Designing a minibinder against a bacterial sulfotransferase

The target is a bacterial protein of the sulfotransferase family, or possibly one domain of it. The site combines a loop rich in proline and other nonpolar residues with helices bearing arginines and glutamates.

Target sequence: MSKPARLIMLSAMYENGGNTTHRMLDGHPELFVYPFESQVGTSLVADYFTSFVPFRYRWPEFPLQGHPAEDYELFYDEEMKVRLRTPSRSKFAHADLQLDEKERKQRFIEIAQQKPRTRGNLVMAFFEATFDTWRNVQRTGQEKYYVGYNPVQAIDTEKILSDLPDAHLVHIVRNPYSGYADTKKRPFPLSLSRYVWTWNILQHMALTFAERYPQRFHLLRFEDIIADPKKTLGNLCAHLGIAWSDTLLYPSWNGQRLQEVYPWGTVRIPTPEANIATLRELSHEERTEIRSLASVMLKHLGYDDL

Starting binder, a helical protein of 71 residues: MNLSEDDKEVLAAAAFNGEGSEELLQEALKHVKTDEDIREAAEVIADVMGVHDEEALEELADQVREYVEKR

Every structure and outcome described here is a computed prediction, and nothing has been measured.

At the start, binder residues L25, I45, M49, Q63 and V64 gather around F188 in the target's nonpolar loop. Binder helix 1 reaches target R89, K91 and R186, while binder D53 forms a salt bridge with target R194. All edits are in the binder, and each variant is built from and compared with the current lead, initially this design.

What does V48I do? Binder V48, in helix 3, rests against target R56 and hydrogen-bonds to it through the backbone.

Result: The edit is predicted to be harmless but no help, and it is not kept. I48 retains the hydrogen bond without the packing, and binder D6 gains a backbone hydrogen bond to target R89. A bond made by the backbone can plausibly tolerate such a modest change of side chain.

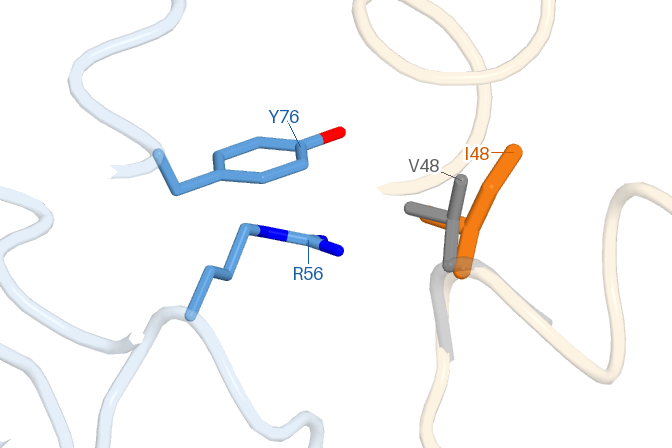
V48I near target R56 and Y76, with the old side chain in gray, the new one in orange and target residues in blue. The close-ups each come from a single predicted structure, whose polar contacts are dashed; the text goes by what most predictions agree on, which may be fewer bonds.

How do A15L and Q63S fare together? Binder A15, in helix 1, only grazes target F188, while Q63, in helix 4, lies against it.

Result: The modelled interaction gets weaker, and the pair is dropped. The binder has no reliable placement, so new contacts cannot be read. Serine may be too short to cover F188, but this variant cannot separate the two edits.

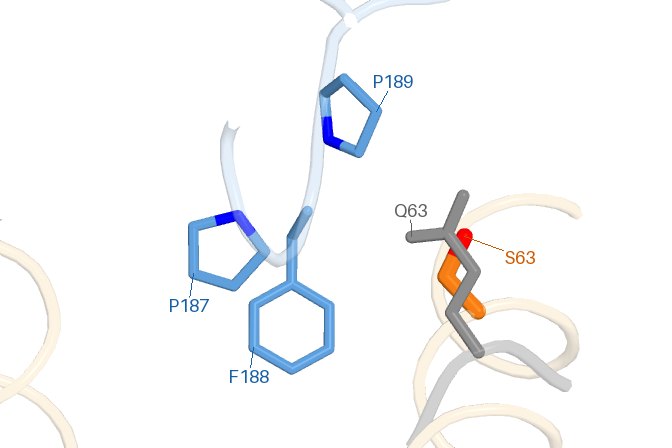
Q63S beside target P187, F188 and P189.

What if A15L is paired with V51A? Binder A15 is at the edge of target F188, and V51, in the loop after helix 3, leans on target R194.

Result: The prediction is about unchanged, so the current lead stays. L15 packs against F188, A51 still meets R194, and backbone hydrogen bonds appear from binder F16 to target K91 and from binder G50 to target F52. That leucine is tolerated here points toward Q63S in the previous variant, although the present edits could be offsetting each other.

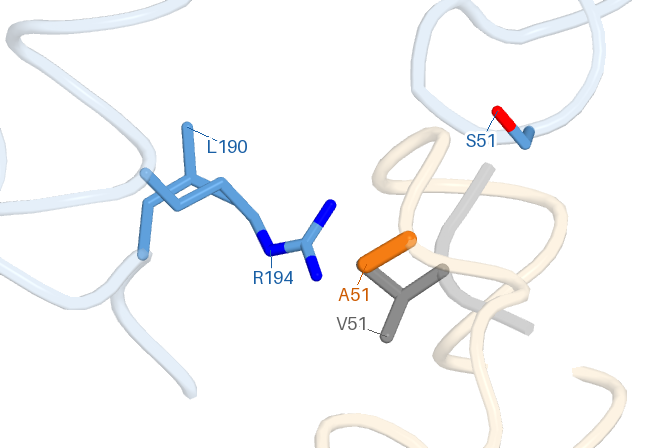
V51A with target S51, L190 and R194.

What follows from E9T with L60G? Binder E9, in helix 1, brushes target E78, and L60, in helix 4, makes slight contact with target F188.

Result: This pair is predicted to be harmful and is set aside. No dependable binding arrangement emerges. Glycine removes a nonpolar side chain and tends to destabilize helices, which makes it a plausible cause, but threonine is also a poorer helix former than glutamate.

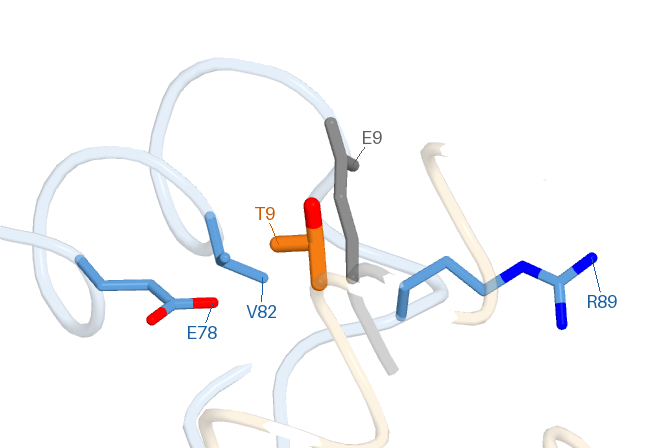
E9T near target E78, V82 and R89.

How does L25F affect the interface? Binder L25, in helix 2, sits against target P187 and F188.

Result: The modelled interaction weakens, and leucine stays. The variant cannot be placed with confidence. A rigid, bulkier ring probably fits this space less well, even though its chemistry suits a nonpolar surface.

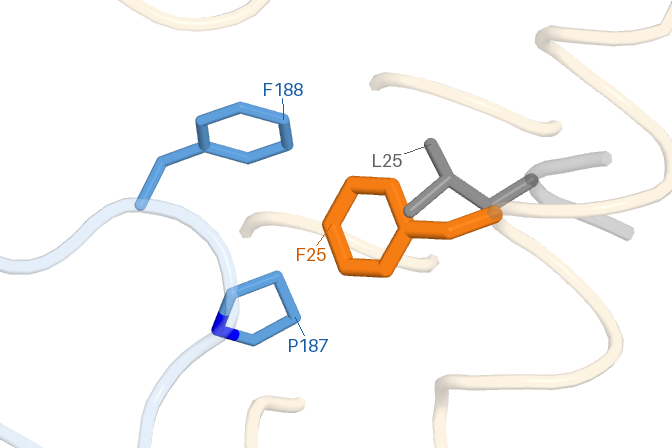
L25F beside target P187 and F188.

What happens with A13I? Binder A13, in helix 1, just reaches target E78.

Result: The edit is predicted to be helpful, and this variant becomes the current lead. I13 packs against target V82 and R89. Hydrogen bonds involving the backbone also appear between binder N17 and target K91, binder G50 and target F52, and binder Q63 and target P189. Isoleucine likely fills space beside the valine and the arginine's hydrocarbon stem, settling the binder more broadly.

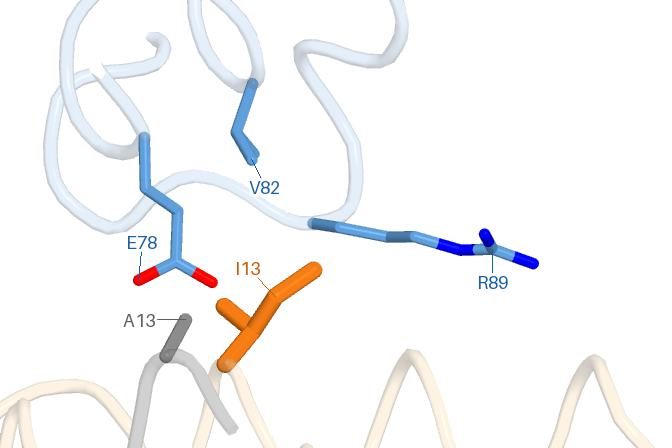
A13I with target E78, V82 and R89.

What is the effect of V51K? It puts a positive charge where the binder's loop valine touches target R194.

Result: The modelled interaction gets much weaker, and the edit is discarded. No trustworthy placement remains. Repulsion from R194 is a likely reason, along with the cost of holding a charge near nonpolar target L190.

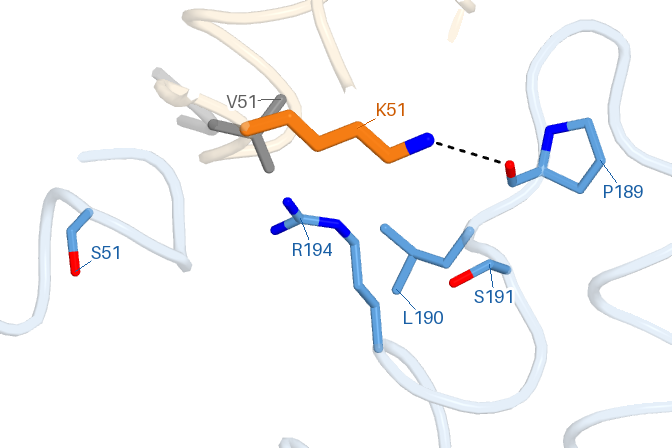
V51K among target S51, P189, L190, S191 and R194.

How does the binder respond to F16D with I45V? In the current lead, F16 in helix 1 lies against target R56, and I45 in helix 3 against target F188.

Result: The modelled interaction gets stronger, and both edits are carried forward. D16 forms a salt bridge with R56 and a backbone hydrogen bond to target R186, though it approaches the like charges of target E78 and E79. V45 still touches F188, now joined by binder A15 and L60. Binder N17 changes how it hydrogen-bonds to target K91, while binder L25 loses its packing with target P187 and binder Q63 its bond to target P189. Charge pairing is an appealing explanation, but repacking around F188 may also contribute.

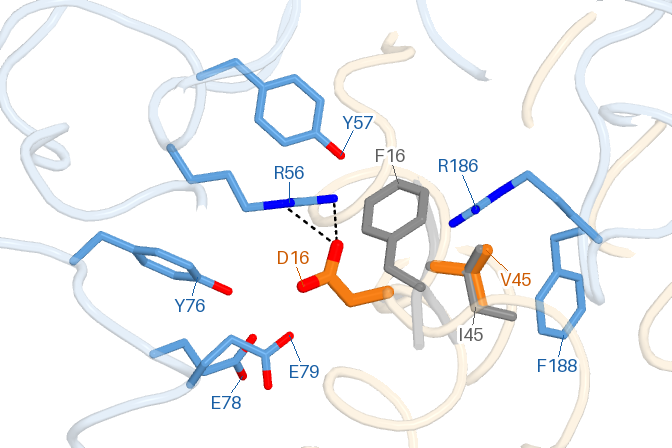
F16D and I45V with target R56, Y57, E78, E79, R186 and F188.

What comes of V44F with V51L? Binder V44, in helix 3, has no consistent contact with the target, and V51 now only skims target S51, L190 and R194.

Result: The pair is predicted to be very helpful, and both edits join the current lead. L51 packs against L190 and R194, while F44 still has no lasting target contact. Binder E9 gains a salt bridge to target R85, and binder L11 and A14 meet target F188 and P187, respectively. Binder D16 is no longer close to target E79, but binder I13 and A15 lose their packing with target V82 and F188. Leucine may fill its space better, and F44 may adjust the helices from within; neither effect is isolated.

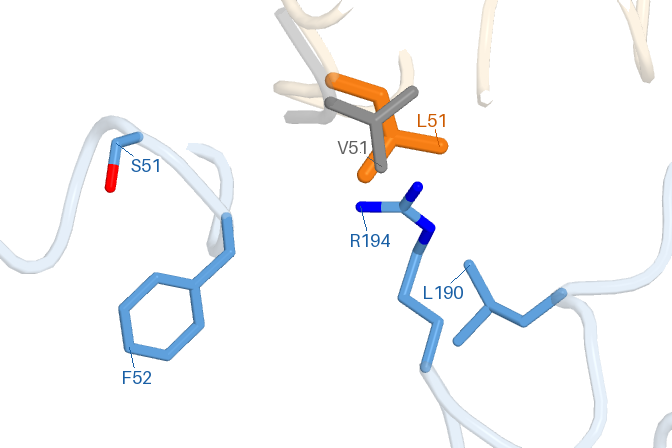
V51L with target S51, F52, L190 and R194.

What do S4T and N17K do together? Binder S4 sits in a loop without regular target contact, and N17, in helix 1, lightly touches target E79 and R186.

Result: The predicted effect is neutral, and neither edit is kept. T4 finds no steady partner. K17 forms a salt bridge with target E37, but the one between binder E9 and target R85 disappears, so gain and loss may cancel.

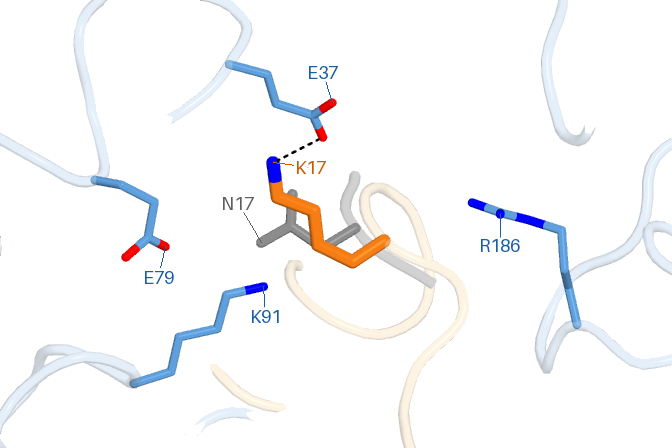
N17K near target E37, E79, K91 and R186.

How does A14R fare alongside L51V? Binder A14, in helix 1, nestles against target P187 and F188, and L51 against target L190 and R194.

Result: The combination is predicted to be very harmful and is rejected. The binder's position becomes uncertain. Arginine may be too large and polar for the spot alanine occupies, and the return to valine probably gives up leucine's reach. Either could account for the drop.

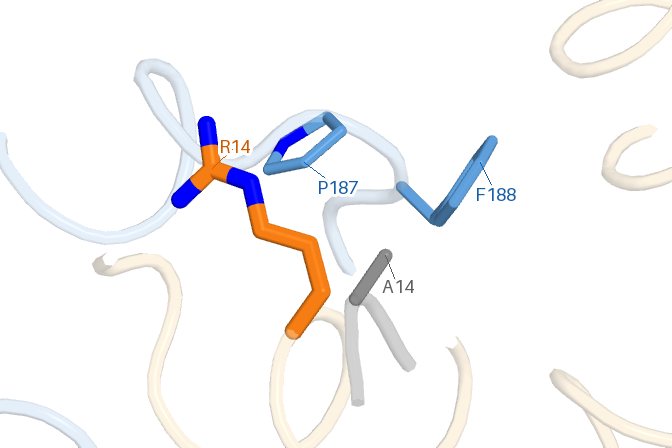
A14R beside target P187 and F188.

What happens when the binder loop takes G50S and L51Y? G50 makes glancing contact with target T50 through P54, while L51 rests on target L190 and R194.

Result: A much weaker modelled interaction leaves the current lead in place. S50 packs against P54, Y51 keeps leucine's partners, and binder E9 switches its salt bridge from target R85 to R89. These contacts do not readily explain so large a loss. Tyrosine's bulk or the loss of glycine's flexibility may strain the loop.

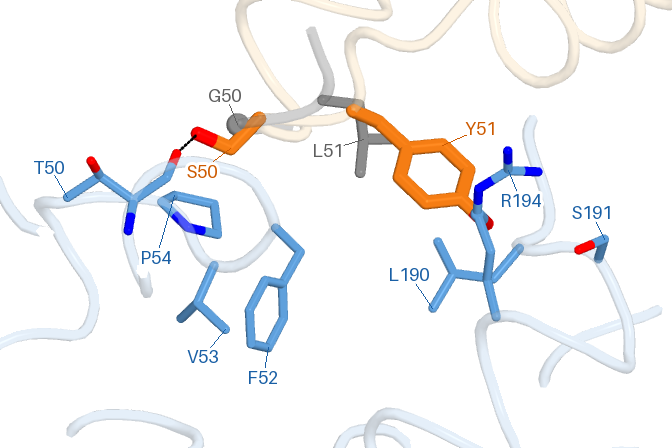
L51Y and G50S with target T50, F52, V53, P54, L190, S191 and R194.

What about A15S with L51F? Binder A15 is on the fringe of target R56, R186 and F188, and L51 contacts target L190 and R194.

Result: The modelled interaction weakens sharply, and the pair is dropped. F51 retains both partners. Binder S15, L25 and V64 gain packing with F188, and binder I13 with target V82. However, binder A14 loses its packing with target P187 and F188, and binder E9 its salt bridge to target R85. An aromatic ring at position 51 may shift the binder, which would fit the tyrosine variant too, although each carries another edit.

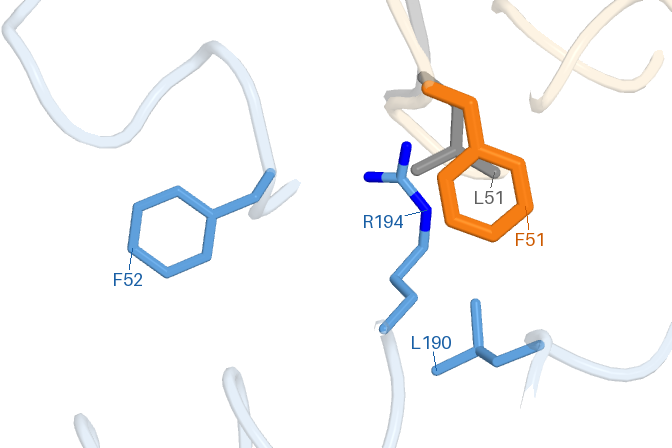
L51F with target F52, L190 and R194.

How do G18D and V48W change things? Binder G18, in a loop, grazes target R186 and P187, and V48 has its backbone hydrogen bond to target R56.

Result: Together they are predicted to be strongly harmful, so neither is adopted. W48 keeps the bond and packs against target R56, Y76 and E78, while D18 only brushes R186. Binder A15, L25 and V64 gain packing with target F188, but binder A14's packing and E9's salt bridge are again lost. Tryptophan may tilt the binder, or the loop may need its glycine. Added contacts alone do not ensure a better prediction.

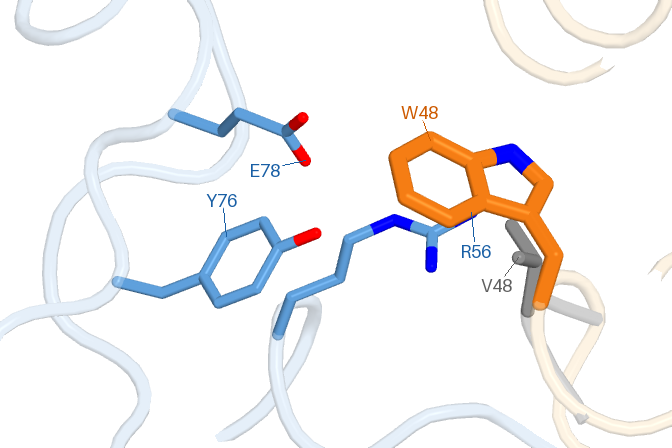
V48W beside target R56, Y76 and E78.

What is the outcome of E9L with Y67V? Binder E9 pairs with target R85, touches and hydrogen-bonds to target T86, and lies near the like charge of target E78. Binder Y67, in helix 4, covers target F188 and hydrogen-bonds to the backbone of target P187.

Result: The modelled interaction becomes far weaker, and the current lead stands. L9 packs against target E78 and V82, while V67 has no stable contact. Binder V64 gains packing with F188, but binder A14 loses P187, binder Q63 loses its bond to target P189, and binder D16 nears E78. The lost polar interactions and aromatic cover probably outweigh the new packing, though the blame cannot be divided between the edits.

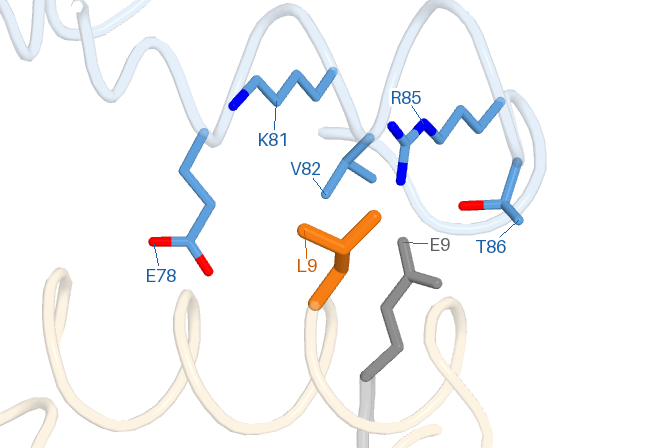
E9L among target E78, K81, V82, R85 and T86.

The best design overall carries A13I, F16D, V44F, I45V and V51L. Its interface is modelled with confidence, and its predicted interaction is far stronger than the starting design's.

Final sequence: MNLSEDDKEVLAIAADNGEGSEELLQEALKHVKTDEDIREAAEFVADVMGLHDEEALEELADQVREYVEKR

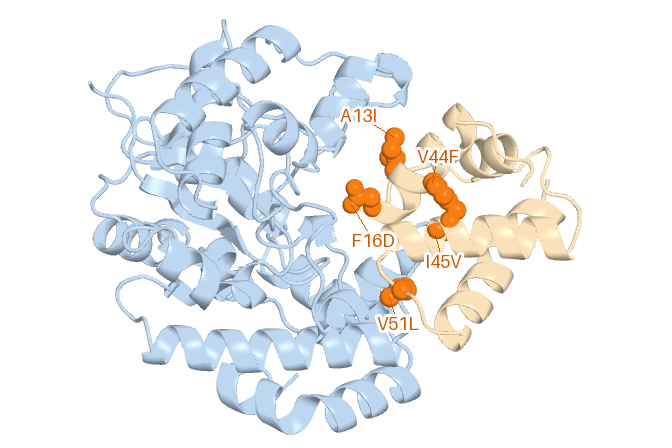
The final complex, with the target in pale blue, the binder in pale orange and side chains that differ from the start as orange spheres.

The predictions favor a close, mostly nonpolar wrap around target P187 and F188, supplied by binder L11, A14, L25, V45, M49 and L60, with binder Q63 and Y67 adding hydrogen bonds to that loop's backbone. They also favor medium-sized aliphatic side chains at binder position 13, against target R89, and position 51, against target L190 and R194. Around these, acidic residues meet positive charges: binder E9, D16, E19 and D53 pair with target R85, R56, K91 and R194, respectively. Of the retained edits, only A13I shows its benefit alone; F16D and I45V are supported as a pair, as are V44F and V51L.

The predictions argue most directly against lysine at binder position 51 and phenylalanine at 25. Paired edits also suggest avoiding aromatic rings at 48 and 51, a large charged residue at 14, replacement of the loop glycines at 18 and 50, loss of the glutamate at 9, and smaller side chains at 60, 63 and 67.